# Antibody replacements at the surface of an archaeal GIY-YIG protein

A tryptophan marked the site on this archaeal GIY-YIG domain-containing protein, lying on a strand amid leucine-rich helices and charged loops. The binder was an antibody Fv. All structures and effects on binding described here were computed, and none was measured at the bench.

Target sequence: MDSNELSLLLKGISDWRPFTEYTIRRAPTRPGVYVIRMAGGRRFGRLRGESDILYIGSTEAKKGLRQRLRQYLHPGPTQWTNKRVNQLAKKYEMEVAWYPCDEAGNLEHQLLRRYLEQHDELPPLNHASRKRLKKTLVETIKVSDEGIPEGFSVNNED

Starting design: VH: QVQLQQPGTELVNPGASLKMSCKTSGYSFLYAEIHWVKQTPGQGLEWIGAIIVELEFTSYSQKFKGKATLTTDTSSSTAYMQLSSLTSEDSAVYYCARKEGTGELYWGQGTSVTVSS VL: QIVLTQSPSSLAVSVGEKVTLSCKSSQSLDYGFEDKNFLAWYQQKSGRSPKLLLHWYSTRASGVPDRFTGSGSGTDFTLTISSVKAEDLAVYYCQQNVVLRWTFGGGTKLEIK

Here is the predicted structure of the unmutated complex.
């Protein structure tokens, strides 16, 4: 499952925008699912196939998608997972899209199940472990670069 | 073009269950998002629920939880809605609709259900 | 839950008159930095399925005459028919479809004198 297939499955998903303060201030204050991808059409290898999706998450909190996404940009002192996503967002160009909905946790689960069925692993940033998350992303990007003479954006030419 | 085919009429006894079909064509059923809507005479349109086929994800109106069950058969590109424990209040026209993109919607002709003793 | 309230419940007008139909939402339908609200308008003639007139509150569906226009934002939306024709006899519904759950207004019945 990549961002193109996701857009076919979730009709009405938002446009992909840079994962920045400006974008997140305009996110809805409603429950929903959000997805983070590599920008610029960049794809990376998975155990099976390729994807550009870095993370799939949700919130059912009443402050909604805006507050949840803001936590990645402004992690608290003990929010290690949010800190990790923030650090990696500074190193890699990332984009976000959202899909406001009820039962967002269940929808997130079905999207992650679909991703796992296609790729034999979860998206790289869906792993909370600091060590495992960093290692997975580095190894994934390293494999793609080794197969491609320049940059991240030509993953399809294997 | 997307087309949705529904049976025109269904006559059923009180207390029975009814499983009605919505056969789609024109686009891949893999990415289908199917909605179901009830319309009674003198009343407006009521949303029953929706199914995202490939995700096996369903969402229901609170009023129809426990009354309606949405399923699909991907081999025949058909969506189904089952109504349980039918009463005369279930007599209505039932539409299926398929959402494509953010502004594209295609409606079936509707199934007129009559629950009679 | 989003509630859509349409007014008037019915009206009768002569051919050639301008009509304005109202739809009010209990919650804002403005979902961010796109200047689009996910509200649709439908026309339903007796014995037929609903027909989409407008989506994104103001964008006409294919084959819909330009006498049908939509406006509004946030919570307040209008459908305007600039010069009513006899064929416009119908019930008009608004619908919210930005989230998977749909919401319909109660409808406005338009009659021709």
């Amino acid at each position: 499952m990549d961002s193109n297939e996701l857009s076919l499955l979730l009709k009405g998903i938002s446009d992909w925008r840079p994962f920045t303060e400006y974008t997140i201030r305009r996110a809805p204050t409603r429950p929903g699912v959000y997805v983070i991808r590599m920008a610029g059409g960049r794809r990376f290898g998975r155990l099976r196939g390729e994807s550009d999706i870095l993370y799939i998450g949700s919130t059912e909190a009443k402050k909604g998608l805006r507050q949840r996404l803001r936590q990645y940009l402004h992690p608290g002192p003990t929010q290690w997972t949010n800190k990790r996503v923030n650090q990696l967002a500074k190193k890699y160009e990332m984009e976000v899209a959202w899909y406001p909905c009820d039962e967002a946790g269940n929808l997130e689960h079905q999207l992650l199940r679909r991703y796992l069925e296609q790729h034999d692993e979860l998206p790289p940033l869906n792993h909370a472990s600091r060590k495992r998350l960093k290692k997975t992303l580095v190894e994934t990007i390293k494999v793609s670069d080794e197969g491609i003479p320049e940059g991240f954006s030509v993953n399809n030419e294997d | 073009q997307v087309q949705l085919q529904q049976p025109g009429t269904e006559l059923v006894n009180p207390g029975a269950s009814l499983k009605m079909s919505c056969k789609t064509s024109g686009y891949s059923f893999l990415y289908a998002e199917i909605h179901w809507v009830k319309q009674t005479p003198g009343q407006g349109l009521e949303w029953i629920g929706a199914i995202i086929v490939e995700l096996e994800f369903t969402s229901y109106s609170q009023k129809f939880k426990g009354k309606a069950t949405l399923t699909t058969d991907t081999s025949s590109s058909t969506a189904y809605m089952q109504l349980s424990s039918l009463t005369s209040e279930d007599s209505a026209v039932y539409y299926c609709a398929r959402k494509e993109g953010t502004g594209e919607l295609y409606w079936g002709q509707g199934t007129s259900v009559t629950v009679s003793s | 839950q989003i509630v859509l309230t349409q007014s008037p419940s019915s009206l009768a007008v002569s051919v050639g008159e301008k009509v304005t139909l109202s739809c009010k939402s209990s919650q804002s339908l403005d979902y961010g930095f796109e200047d689009k609200n996910f509200l649709a308008w439908y026309q339903q003639k007796s014995g037929r399925s609903p027909k989409l007139l407008l989506h994104w509150y103001s964008t006409r569906a294919s084959g819909v005459p330009d006498r049908f226009t939509g406006s509004g934002s946030g919570t307040d939306f209008t459908l305007t028919i600039s010069s009513v024709k006899a064929e416009d006899l119908a019930v008009y519904y608004c619908q919210q479809n930005v989230v998977l759950r749909w919401t319909f207004g109660g409808g406005t019945k338009l009659e021709i004198k």

Binder residues carry VH or VL and are numbered sequentially along each chain; unprefixed residues are the target's. Initially, VH Y31, VH L55 and VH F57 lay against the target's helices, CDR-L1 reached toward R17, R26 and R30, and VL R101 paired with D102.

## The helical patch and the R30 loop

In trial 1, VH L30→M with VH L55→S was predicted to destabilize the complex severely. VH L30 in CDR-H1 had only grazed L9, whereas VH L55 in CDR-H2 had nestled among L9, Q110, L111 and R114. The variant could not be placed reliably. Serine probably covered this largely nonpolar patch poorly, though neither replacement was tried alone.

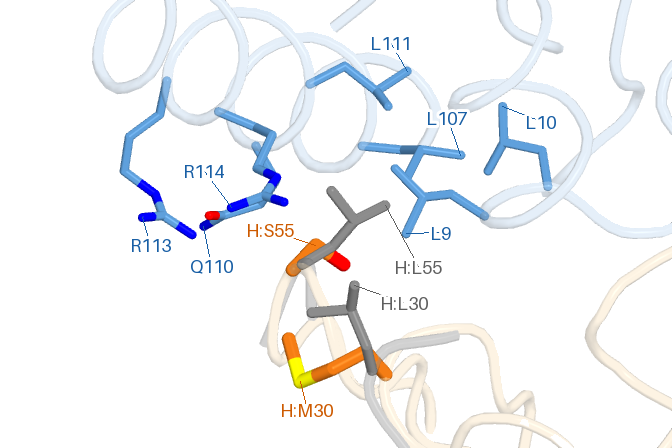
VH L55→S and VH L30→M laid onto the earlier pose near L9, L111 and R114, with old side chains gray, new ones orange and target residues blue. Here and below, any dashes link polar atoms that lie close in one sampled model; the text counts only contacts that most of the models share.

Trial 2, VL Y31→V in CDR-L1, gave a predicted gain. The tyrosine had rested against P28, R30 and P100 and hydrogen-bonded to R30, while valine merely brushed W98. Losing those contacts did not explain the gain, although a smaller side chain may have let the loop settle better. This variant became the running best.

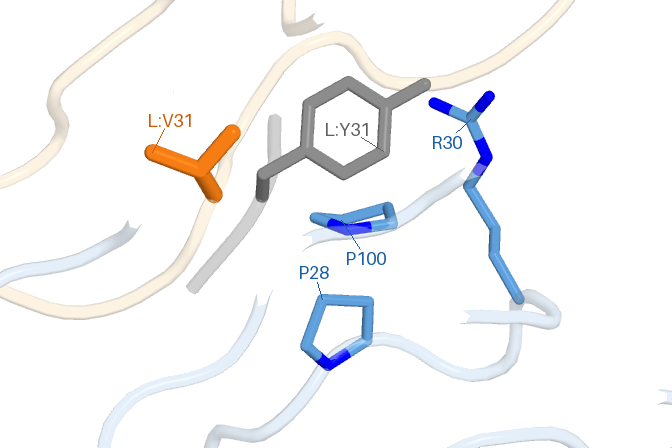
VL Y31→V beside P28, R30 and P100.

## Along CDR-H2

Trial 3 made VH I52→P, and the predicted effect was strongly negative. Isoleucine had made light contact with L9, L10 and Y99; with proline, no dependable binding arrangement emerged. Proline restricts the backbone and lacks an amide hydrogen, so it may have distorted the loop carrying VH L55 and VH F57.

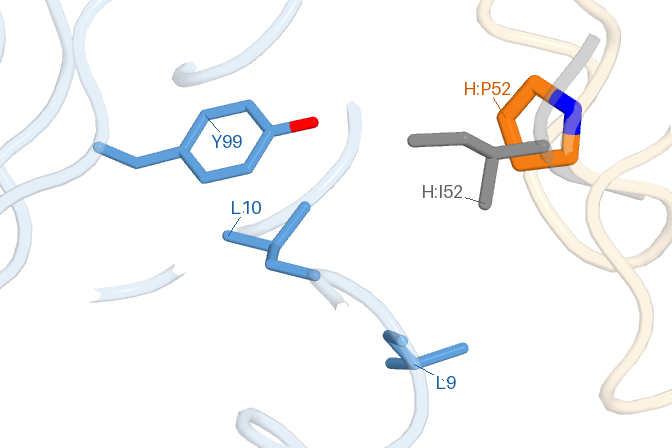
VH I52→P laid onto the earlier pose, with L9, L10 and Y99.

In trial 4, VH S59→P with VL F38→M was expected to hurt. Serine and proline alike only skimmed E103. In CDR-L1, the phenylalanine's faint contact with G12 gave way to a methionine with no lasting partner. Such small contact changes left the loss unexplained, though either replacement could have altered loop shape.

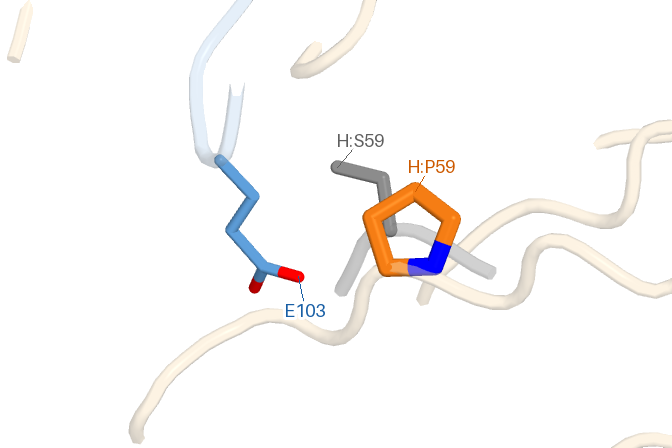
VH S59→P next to E103.

Trial 5 combined VH E54→A with VH L105→D, for a large predicted loss. The glutamate had lain against L9 and formed a salt bridge with R114, while VH L105 in CDR-H3 had no persistent target contact. The variant's placement was uncertain. The missing salt bridge or a new charge disturbing CDR-H3 could have been responsible, and this trial could not separate them.

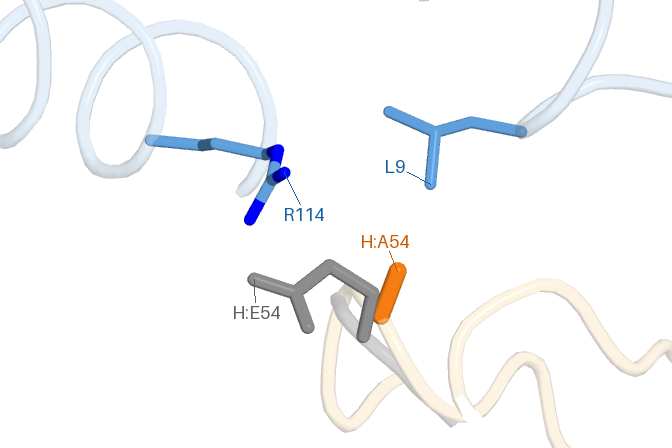
VH E54→A laid onto the earlier pose, with L9 and R114.

## The VL loops and the charged rim

Trial 6, VL F33→T in CDR-L1, was predicted to be neutral. The ring had spread over R17, Y22, T23 and R26. Threonine instead sat against R17 and W98, with a backbone hydrogen bond to R17. The new interactions apparently offset the lost ones, and the running best kept phenylalanine.

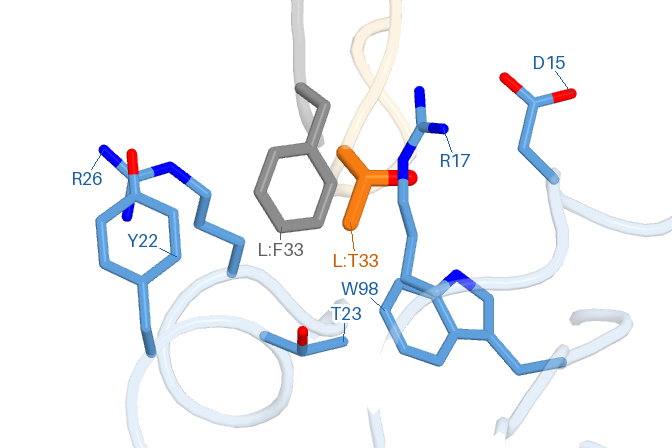
VL F33→T among R17, Y22, T23, R26 and W98.

In trial 7, VL R101→I in CDR-L3 was predicted to be highly deleterious. Arginine had formed a salt bridge with D102, and without it the Fv found no convincing position on the target. Isoleucine offers neither charge nor side-chain hydrogen bonds, so this single replacement suggested that the ion pair was an anchor.

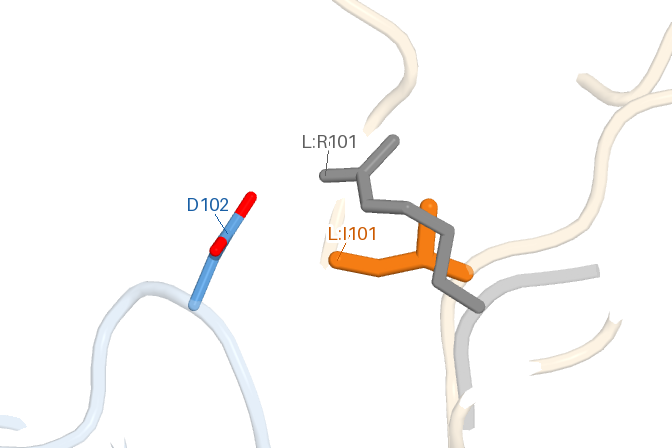
VL R101→I opposite D102.

Trial 8 paired VH L30→G with VL V98→I and was expected to hurt badly. The original residues had only grazed R114 and R30, respectively, and the variant yielded no trustworthy pose. Glycine may have loosened CDR-H1, or isoleucine may have crowded CDR-L3, but the contacts did not settle the cause.

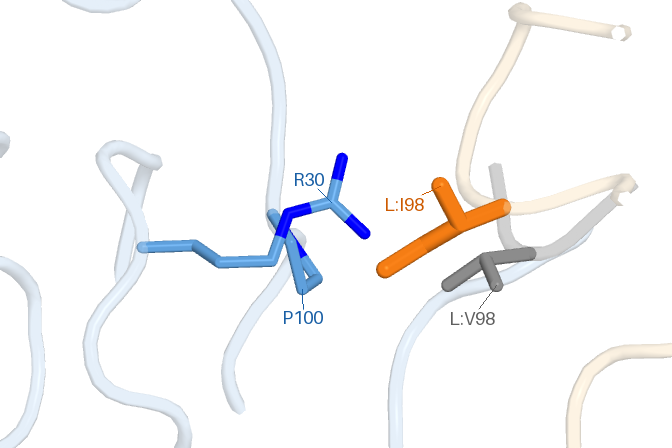
VL V98→I laid onto the earlier pose, with R30 and P100.

For trial 9, VH S59→K with VL F33→Y, the predicted effect was strongly negative. Lysine turned a marginal contact with E103 into a salt bridge. Tyrosine stayed against R17 and hydrogen-bonded to the D15 backbone, but left Y22, T23 and R26. The new polar interactions may not have repaid the cost of shedding water and shifting the ring.

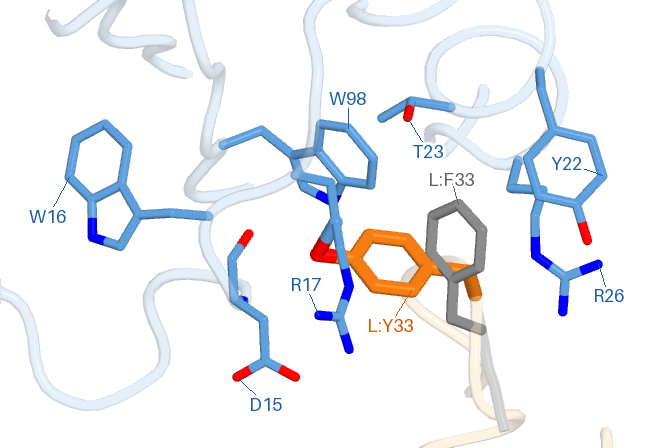
VL F33→Y with D15, R17, Y22, T23 and R26.

## The strand and the N-terminal segment

Trial 10, VH I52→M, brought no clear predicted change. Methionine lay more fully against L10 and Y99 than isoleucine had, and VL F33 gained contact with W98. The position seemed to tolerate a flexible hydrophobic side chain without rewarding the extra contact, and the replacement was not kept.

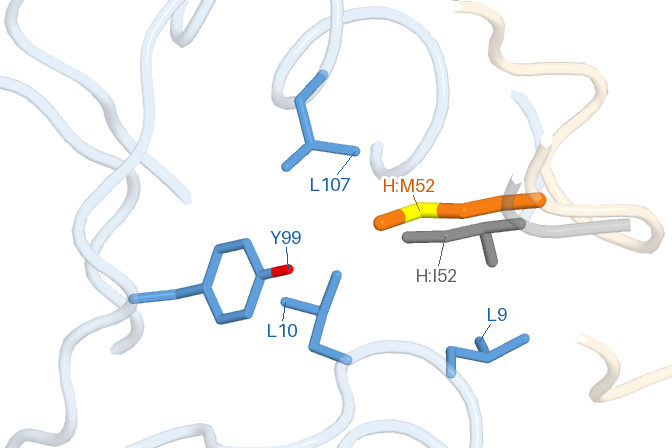
VH I52→M near L9, L10, Y99 and L107.

In trial 11, VH I52→L with VL V99→A was predicted to destabilize the complex greatly. Leucine stayed in light contact with L9 and L10, exchanging Y99 for L107. In CDR-L3, valine had covered G12, Y99 and P100, whereas alanine met only C101. Losing that cover was a plausible cause, although the replacements were not isolated.

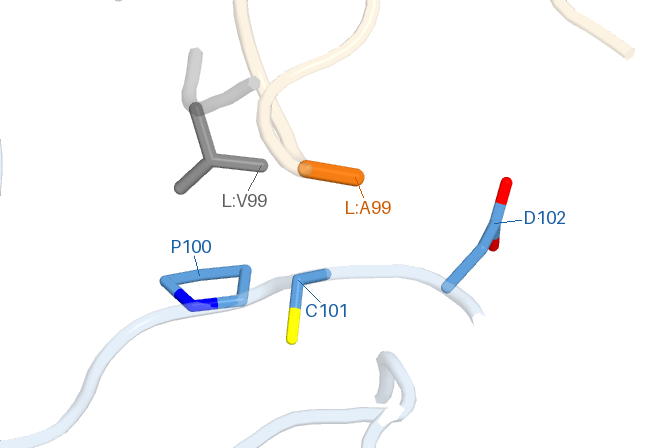
VL V99→A near P100, C101 and D102, with the old binder laid onto the new pose.

Trial 12, VH Y31→D with VH I52→L, produced a predicted loss. The CDR-H1 tyrosine had lain along E5, L8 and L9 and hydrogen-bonded to E5. Aspartate kept the backbone hydrogen bond to K11 and added a salt bridge there, but gave up the helix. Leucine again brushed L9, L10 and L107, and VH L55 lost Q110. An ion pair seemed a poor substitute for the ring's broad surface.

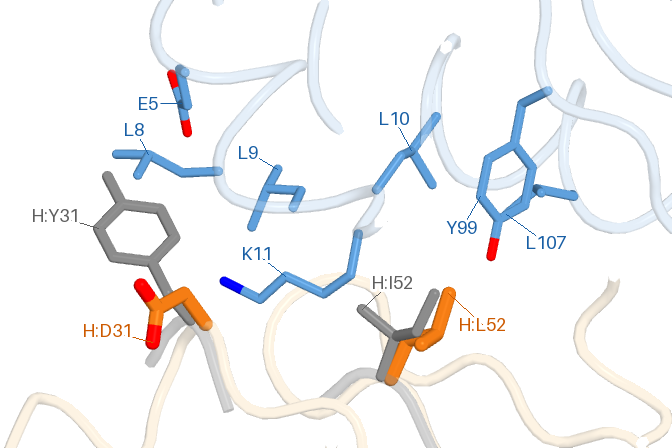
VH Y31→D and VH I52→L with E5, L8, L9, K11 and L107.

Trial 13 introduced VH Y31→F and VH E33→Y, together predicted to be severely deleterious. The old residues had engaged E5, L8, L9 and K11, but the Fv now adopted a different pose. Phenylalanine met F44, L54, L88 and P124, and the new tyrosine skimmed E121 and H127. Losing the hydroxyl that bonded to E5, or the acid beside K11, may have unseated CDR-H1.

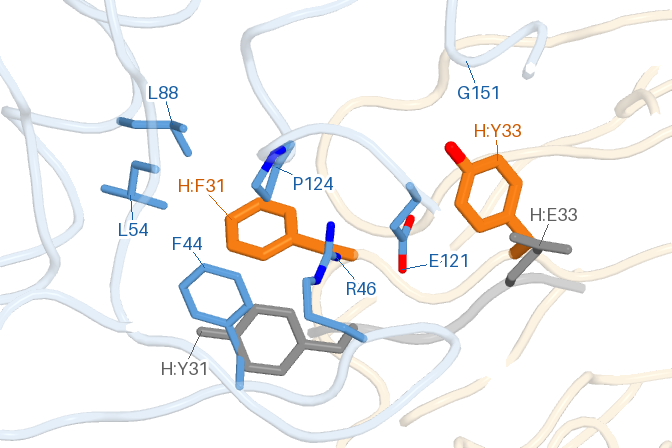
VH Y31→F and VH E33→Y near F44, R46, L54, L88 and P124, with the old binder laid onto the new pose.

In trial 14, VH E54→A with VL V99→T was predicted to be beneficial. Alanine lost the R114 salt bridge and only grazed L9 and R114. Threonine, branched like valine but more polar, kept P100 and traded G12 and Y99 for C101. Neither could be credited alone, and both entered the running best. The salt bridge appeared dispensable here, which cast suspicion on VH L105→D in trial 5.

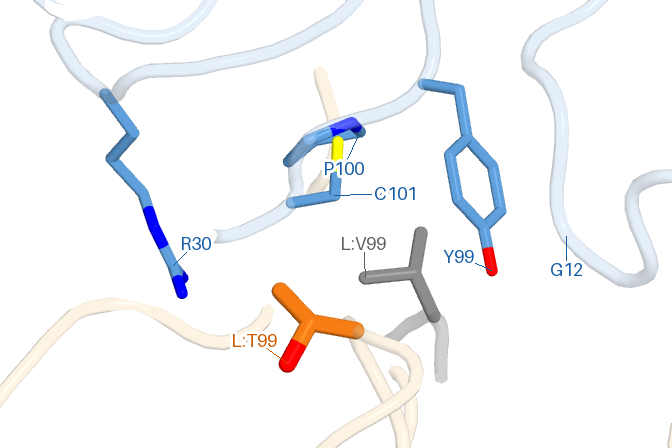
VL V99→T beside G12, Y99, P100 and C101.

Trial 15, VH I52→L with VL V31→D, was expected to help. Leucine added light contacts with Y99 and L107 to those with L9 and L10. Valine had by then acquired a backbone hydrogen bond to W98; aspartate instead just reached R26, where negative charge may have suited the arginine-rich surroundings.

Elsewhere, VH F57 gained E103 and VL V98 gained R30, while VL F38 lost G12, VL T99 lost C101, and VL D35 approached the like-charged D15. Because VH I52→L had also appeared in two losing pairs, its own contribution remained unclear. Both replacements were kept.

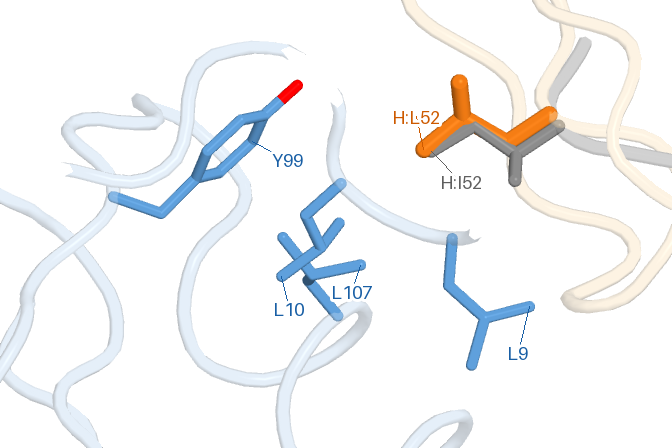
VH I52→L among L9, L10, Y99 and L107.

## The whole interface

The design from trial 15 was the best overall, carrying VH I52→L, VH E54→A, VL Y31→D and VL V99→T. It showed a large predicted gain over the start, and its interface was modelled with confidence.

Final design: VH: QVQLQQPGTELVNPGASLKMSCKTSGYSFLYAEIHWVKQTPGQGLEWIGAILVALEFTSYSQKFKGKATLTTDTSSSTAYMQLSSLTSEDSAVYYCARKEGTGELYWGQGTSVTVSS VL: QIVLTQSPSSLAVSVGEKVTLSCKSSQSLDDGFEDKNFLAWYQQKSGRSPKLLLHWYSTRASGVPDRFTGSGSGTDFTLTISSVKAEDLAVYYCQQNVTLRWTFGGGTKLEIK

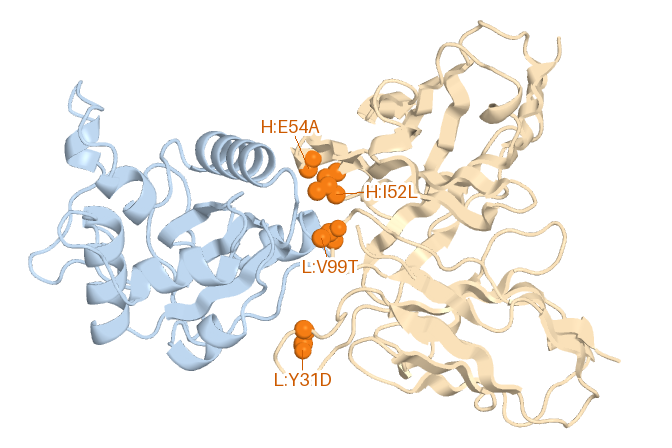
The final complex, with the target pale blue, the binder pale orange and side chains that differ from the start as orange spheres.

The predictions favored broad, largely nonpolar side chains on the helices: VH Y31 along E5, L8 and L9, VH L55 between L9 and L111, and the unvaried VH F57 against N106 and L107. Around them lay complementary charges. The best supported was VL R101, finally paired with D102 and E103, while VH E56 paired with R113 and VL D35 with R17. The favored designs also had a small residue at VL 31, a branched one at VL 99 against P100, and an aliphatic one at VH 52.

The predictions argued against proline in CDR-H2 and against removing the charge of VL R101. With less certainty, since the replacements came in pairs, they also disfavored shrinking VH Y31, VH L55 or VL V99, placing an acid at VH 105, and trading broad packing for an extra salt bridge.